Biochemist: A lysine on a helix of our target, archaeal ribosomal protein L18e, faces the nanobody's loops. Both chains are numbered sequentially.

The target: MQSGVRKMRRKMEKYRHLIRTVSRLSKEENFWEVIANNLQTPRRRRRVVNLYELNRLTSPNDRVIVLGKLLGTGVLKHPLTIVAFDFSSKSYQKVKSIGGTPIFLEDFIKTKPSISGFKIIG

The starting nanobody: QVQLVESGGGLVQAGGSLRLSCAASGSTFSIDTMGWYRQAPGKERELVAAISIEVGGTYYADSVKGRFTISRDNAKNTVYLQMNSLKPEDTAVYYCAADLKYTAKRYWGQGTQVTVSS

Predicted structure:
Amino acid sequence: MQSGVRKMRRKMEKYRHLIRTVSRLSKEENFWEVIANNLQTPRRRRRVVNLYELNRLTSPNDRVIVLGKLLGTGVLKHPLTIVAFDFSSKSYQKVKSIGGTPIFLEDFIKTKPSISGFKIIG
Amino acid sequence: QVQLVESGGGLVQAGGSLRLSCAASGSTFSIDTMGWYRQAPGKERELVAAISIEVGGTYYADSVKGRFTISRDNAKNTVYLQMNSLKPEDTAVYYCAADLKYTAKRYWGQGTQVTVSS
Repeated sequence: MQSGVRKMRRKMEKYRHLIRTVSRLSKEENFWEVIANNLQTPRRRRRVVNLYELNRLTSPNDRVIVLGKLLGTGVLKHPLTIVAFDFSSKSYQKVKSIGGTPIFLEDFIKTKPSISGFKIIG
Repeated sequence: QVQLVESGGGLVQAGGSLRLSCAASGSTFSIDTMGWYRQAPGKERELVAAISIEVGGTYYADSVKGRFTISRDNAKNTVYLQMNSLKPEDTAVYYCAADLKYTAKRYWGQGTQVTVSS
């Protein structure tokens, strides 16, 4: 099993890569500038969003970007395409169980996607 | 890239049944969810049913719960929509959609007309 130090180092490398990539994209679209600013805010604590809040704020088939970690508290009653910095295991499974599509931001940015039509939450 | 082909639409009397099929081809390994949408004249396209390909989790709009069933063929990337107890309000063009695992891209079929007469 990986040690806590090795897991922490991989997380930090992933975070730095994410910031660099989003900052590069922000030069091309204003929306990516919003994301970059939120990732670079001098806060150690990431924003935390749960499923019942997400459920209230969205409609079926919405595409959303969660600026932070999605937790599995609550119930999601409709599918969403959700891009988030992180998901708890429970939130990931609950999104999948209702036909939704959970996507880590780091995977999403590799294809230089358009973000037109996305809601920002968090 | 993914291509989607719908079939099974048609004209049916209220109370009748239809079964829609959607076959996916191309880069189907990247598909996370498939679903059925419908669009009546003058209305926005709405999600009717969805199924997660790997997990099998399903969603149904309230207007079709208990009447429609989404399913998939384990051996193929084909999904079905069994529509029972059809009502005139179900009249619409029905579109198949596939959502990809990583890019939030959605692919659409060309649609199949369902007409329910009273």

Structural biologist: That is the target's K96. Every structure and binding change we discuss is computed, not measured.

Biochemist: The binder's E54, in CDR2, grazes that lysine. Is E54R predicted to make it stick better?

Structural biologist: No, predicted binding is far worse, with no reliable pose. Arginine probably puts an unwelcome positive charge beside K96.

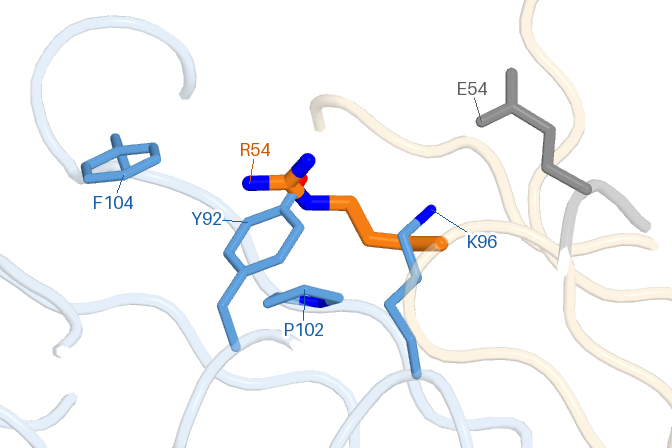
E54R near target K96, with the models superimposed, the old side chain gray, the new one orange and target residues blue. Dashes in these pictures mark polar contacts in a single prediction; the discussion ignores those that don't recur across predictions.

Biochemist: R106, in CDR3, hydrogen-bonds to target N61. Does R106G compromise binding?

Structural biologist: Yes, severely, in the prediction. No dependable complex emerges, perhaps because glycine cannot reach N61 and loosens the loop.

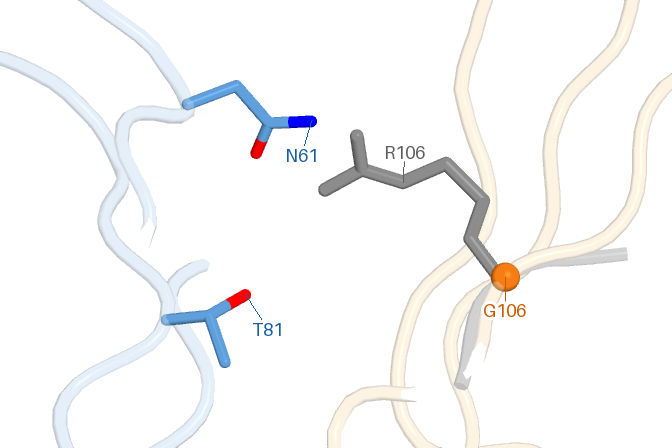
R106G with target N61 and T81.

Biochemist: Y102, in CDR3, rests against target D107. Would Y102P hurt the grip?

Structural biologist: No, the modelled grip improves greatly, making this the running best. Proline keeps the D107 contact, while the binder's K101 gains a hydrogen bond to target Y92 and packs against target T101, though it also nears the like-charged K96. Proline may stiffen CDR3 in a useful shape.

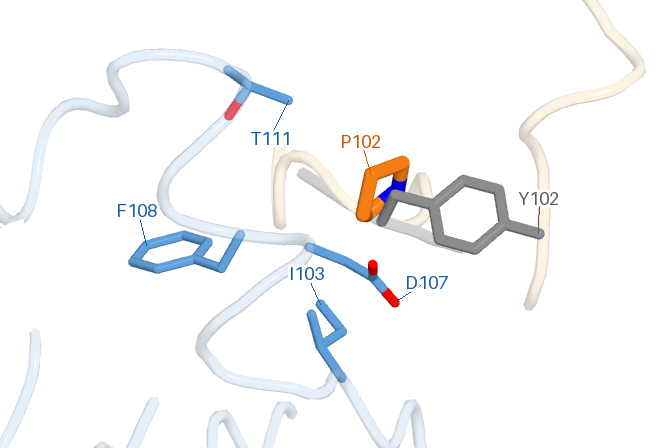
Y102P with target I103, D107, F108 and T111.

Biochemist: In that design, R106 lies against target N61. Would R106G make binding worse or better here?

Structural biologist: Far worse, as predicted, again without a trustworthy pose. The long side chain seems to matter with or without the proline.

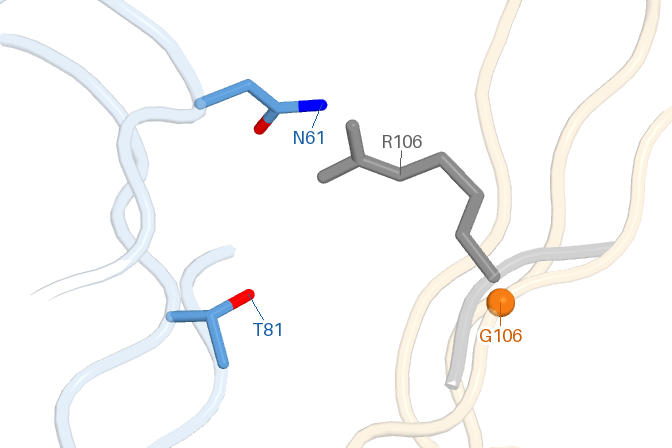
R106G with target N61 and T81, the models superimposed.

Biochemist: T33, in CDR1, hydrogen-bonds to target T101 and the G99 backbone, while S52, in CDR2, skims target K96 and G99. Does T33S+S52N bind less or more avidly?

Structural biologist: More avidly, by prediction, so both edits join the running best. S33 keeps only the T101 bond. N52 packs against K96 and G99 and bonds to the target's G100 backbone. Asparagine's longer reach may help, but this variant cannot separate the edits.

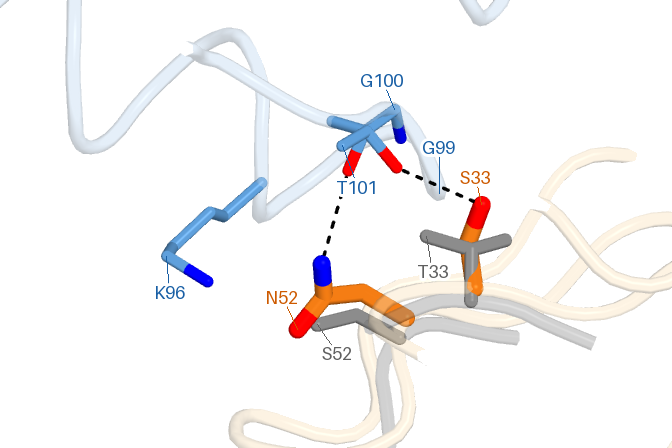
T33S+S52N with target K96, G99, G100 and T101.

Biochemist: D32, in CDR1, forms a salt bridge with target K96 and both bonds to and packs against target T101. Would D32I be preferred?

Structural biologist: No, the running best is predicted to bind far better. Isoleucine keeps only the packing, and the binder's K101 and R106 lose contacts too. A branched, greasy group may fit this polar spot poorly.

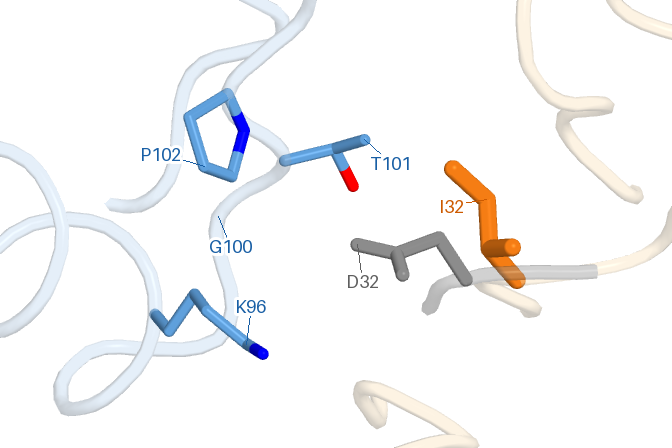
D32I with target K96, G100, T101 and P102.

Biochemist: The binder's N52 has that G100 backbone bond and its packing on K96 and G99. Does N52P make it stick better?

Structural biologist: No, computed binding is much worse, and the pose is uncertain. Proline cannot donate the hydrogen bond and may distort CDR2.

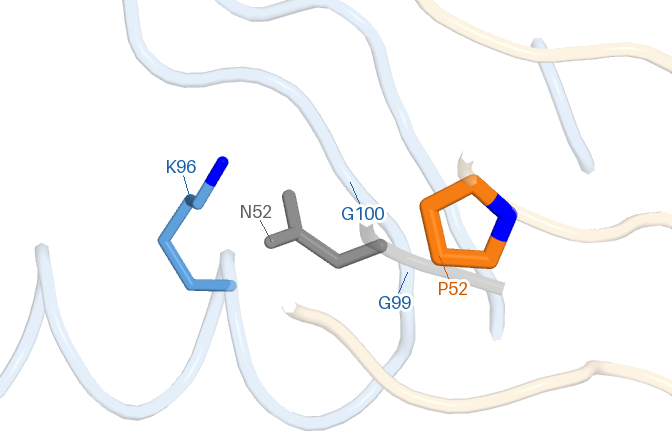
N52P with target K96, G99 and G100.

Biochemist: A104, in CDR3, nestles against target F108 and F118, its backbone bonded to target R63. Does A104Y compromise binding?

Structural biologist: Yes, it is expected to do so badly. No convincing pose remains, so tyrosine is probably too large for the space beside those rings.

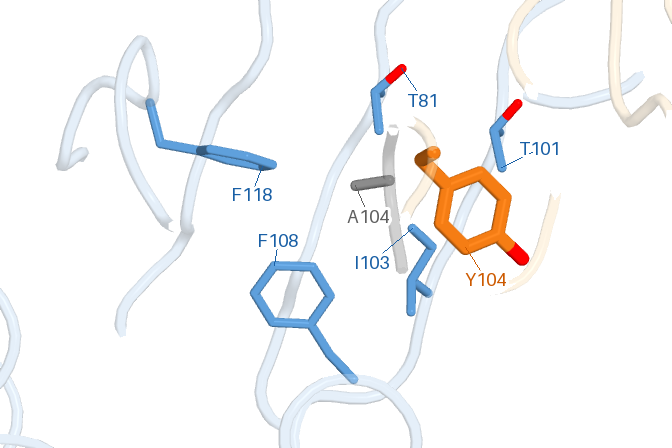
A104Y with target T81, T101, I103, F108 and F118.

Biochemist: The binder's D32 still contacts target K96 and T101. Would D32G hurt the grip?

Structural biologist: No, the predicted grip improves, and this becomes the running best. Glycine hardly touches T101, but the binder's S33 backbone now bonds to it. The binder's D99 also bonds to target T81, and R106 packs against target R63. The binder's K101 loses its bonds to target Y92 and P102 but escapes K96. So that salt bridge is dispensable, and isoleucine's problem was probably bulk or shape.

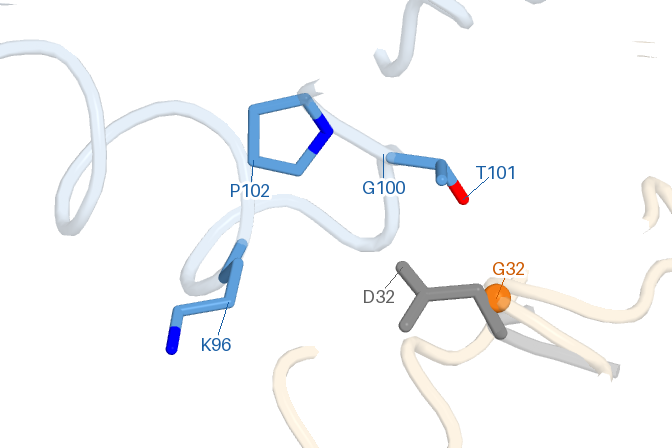
D32G with target K96, G100, T101 and P102.

Biochemist: G32 only brushes target T101, as I51 in CDR2 does target G99. Would G32Y+I51F make binding worse or better?

Structural biologist: Worse, in the model. Y32 bonds to target T81 and packs against it and T101, while F51 makes no lasting contact. The pose shifts: the binder's N52 and T103 gain contacts, but S33 loses both T101 bonds and framework L47 leaves target P79. Added bulk may be responsible, though neither edit can be singled out.

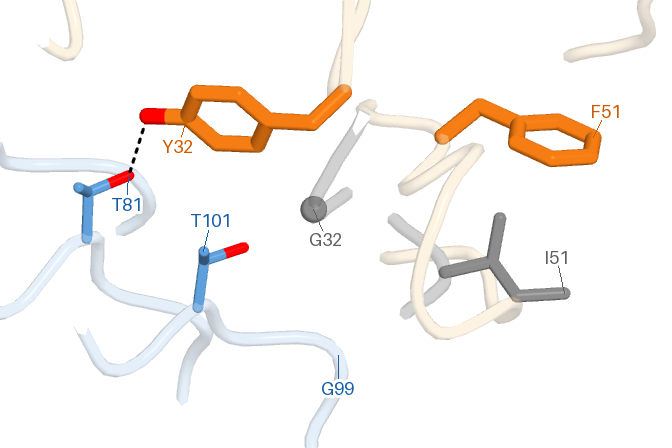
G32Y+I51F with target T81, G99 and T101.

Biochemist: G57, in CDR2, lightly touches target K96 through G99. Does G57R bind less or more avidly?

Structural biologist: Far less avidly, by prediction. Arginine bonds to the target's S97 backbone and packs against I98 and G99, and N52 gains a G99 backbone bond. Yet the same S33 and L47 contacts vanish, suggesting that making room for arginine unseats them.

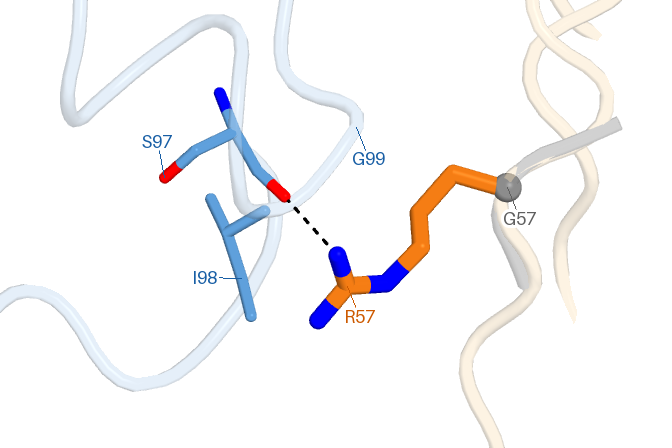
G57R with target S97, I98 and G99, the models superimposed.

Biochemist: Next door, T58 skims target S97, I98 and G99. Would T58Y be preferred?

Structural biologist: No, neither is predicted to bind better, so T58 stays. Y58 makes a backbone-to-backbone bond with S97, and the ring itself seems to add little.

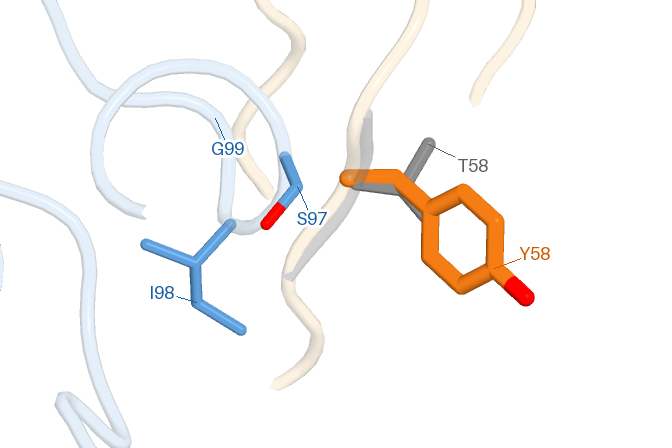
T58Y with target S97, I98 and G99.

Biochemist: T103, in CDR3, leans on target T111. Does T103L make the binder stick better?

Structural biologist: No, predicted binding stays roughly where it was, and threonine remains. Leucine keeps the contact, suggesting either side chain serves. The binder's D99 bond to T81 and R106 contact with R63 disappear at no evident cost.

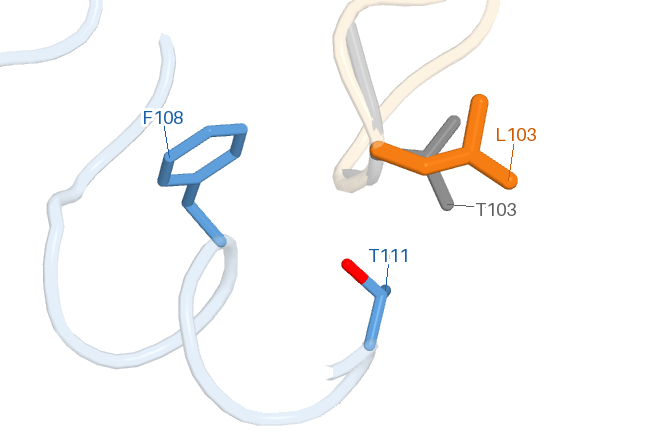
T103L with target F108 and T111.

Biochemist: In the running best, CDR3's D99 hydrogen-bonds to target T81. Does D99S compromise binding?

Structural biologist: Yes, heavily, in the prediction. The binder adopts a different pose, with S99 against target E29 and bonded to E28 and N30. Since T103L sheds the T81 bond harmlessly, that bond alone cannot explain this. The aspartate may help shape CDR3.

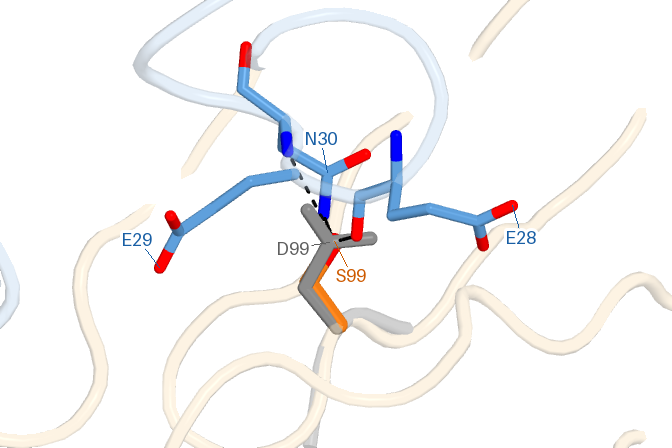
D99S with target E28, E29 and N30, the models superimposed.

Biochemist: The binder's S33 bonds to target T101 through side chain and backbone. Would reverting it with S33T hurt the grip?

Structural biologist: No, modelled binding holds steady, and serine stays. Threonine keeps both bonds and regains the one to the target's G99 backbone. Either hydroxyl seems to serve, which hints that S52N drove the earlier paired gain.

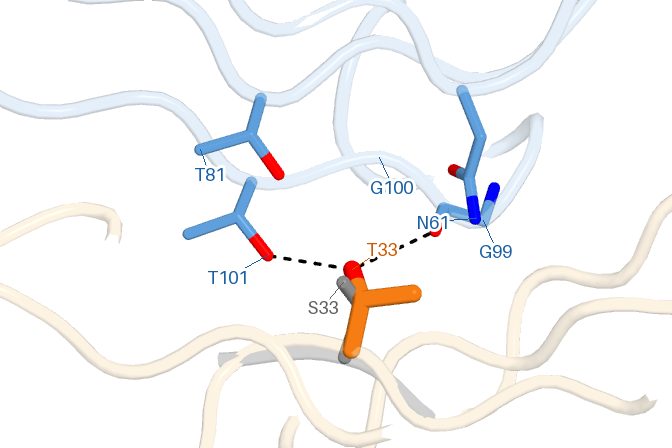
S33T with target N61, T81, G99, G100 and T101.

Biochemist: A50, in CDR2, sits against target P79. Would A50H make binding worse or better?

Structural biologist: Neither, by prediction, so alanine stays. Histidine keeps P79 and bonds to target N61 and the G99 backbone, while the binder's D99 loses T81 and R106 loses its packing on R63. The gains and losses may cancel.

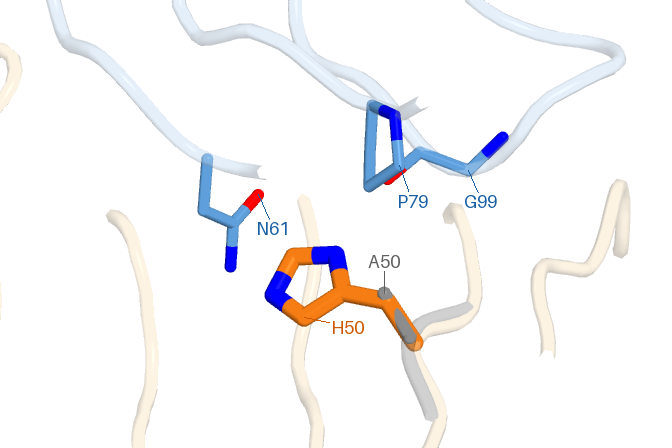
A50H with target N61, P79 and G99.

Biochemist: Which design comes out best overall?

Structural biologist: The one carrying D32G+T33S+S52N+Y102P. It has a confidently modelled interface and is predicted to bind far better than the start.

Its sequence: QVQLVESGGGLVQAGGSLRLSCAASGSTFSIGSMGWYRQAPGKERELVAAINIEVGGTYYADSVKGRFTISRDNAKNTVYLQMNSLKPEDTAVYYCAADLKPTAKRYWGQGTQVTVSS

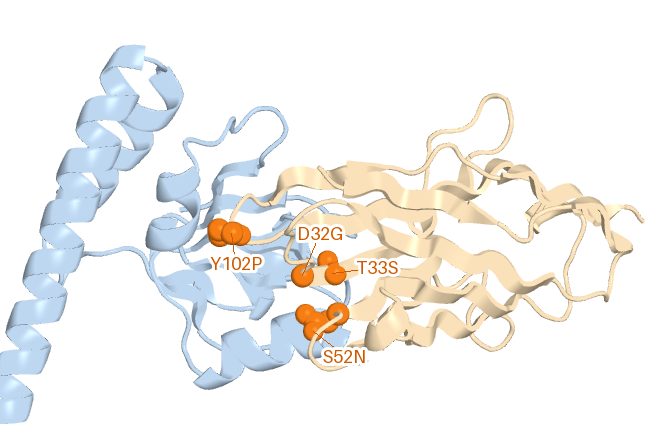
The final complex, with the target pale blue, the binder pale orange and side chains that differ from the start as orange spheres.

Biochemist: So what does this target want from a binder?

Structural biologist: In CDR1, the predictions favor glycine at 32 and serine or threonine at 33, bonding to target T101. In CDR2, they favor asparagine at 52 for the target's G100 backbone and glutamate at 54, which forms a salt bridge with K96 in the final model. In CDR3, they favor aspartate at 99, proline at 102 against target D107, a small residue at 104 beside target F108 and F118, and arginine at 106 against target N61. The binder's Y37, L47 and Y59, never edited, cover the target's loops around N61 and P79.

Positions 50, 58 and 103 tolerate the larger residues tried, without benefit. The predictions argue against bulk at 32, 57 and 104, proline at 52, positive charge at 54, and trimming the side chains at 99 or 106. Extra contacts seem to help only when the rest of the interface stays seated.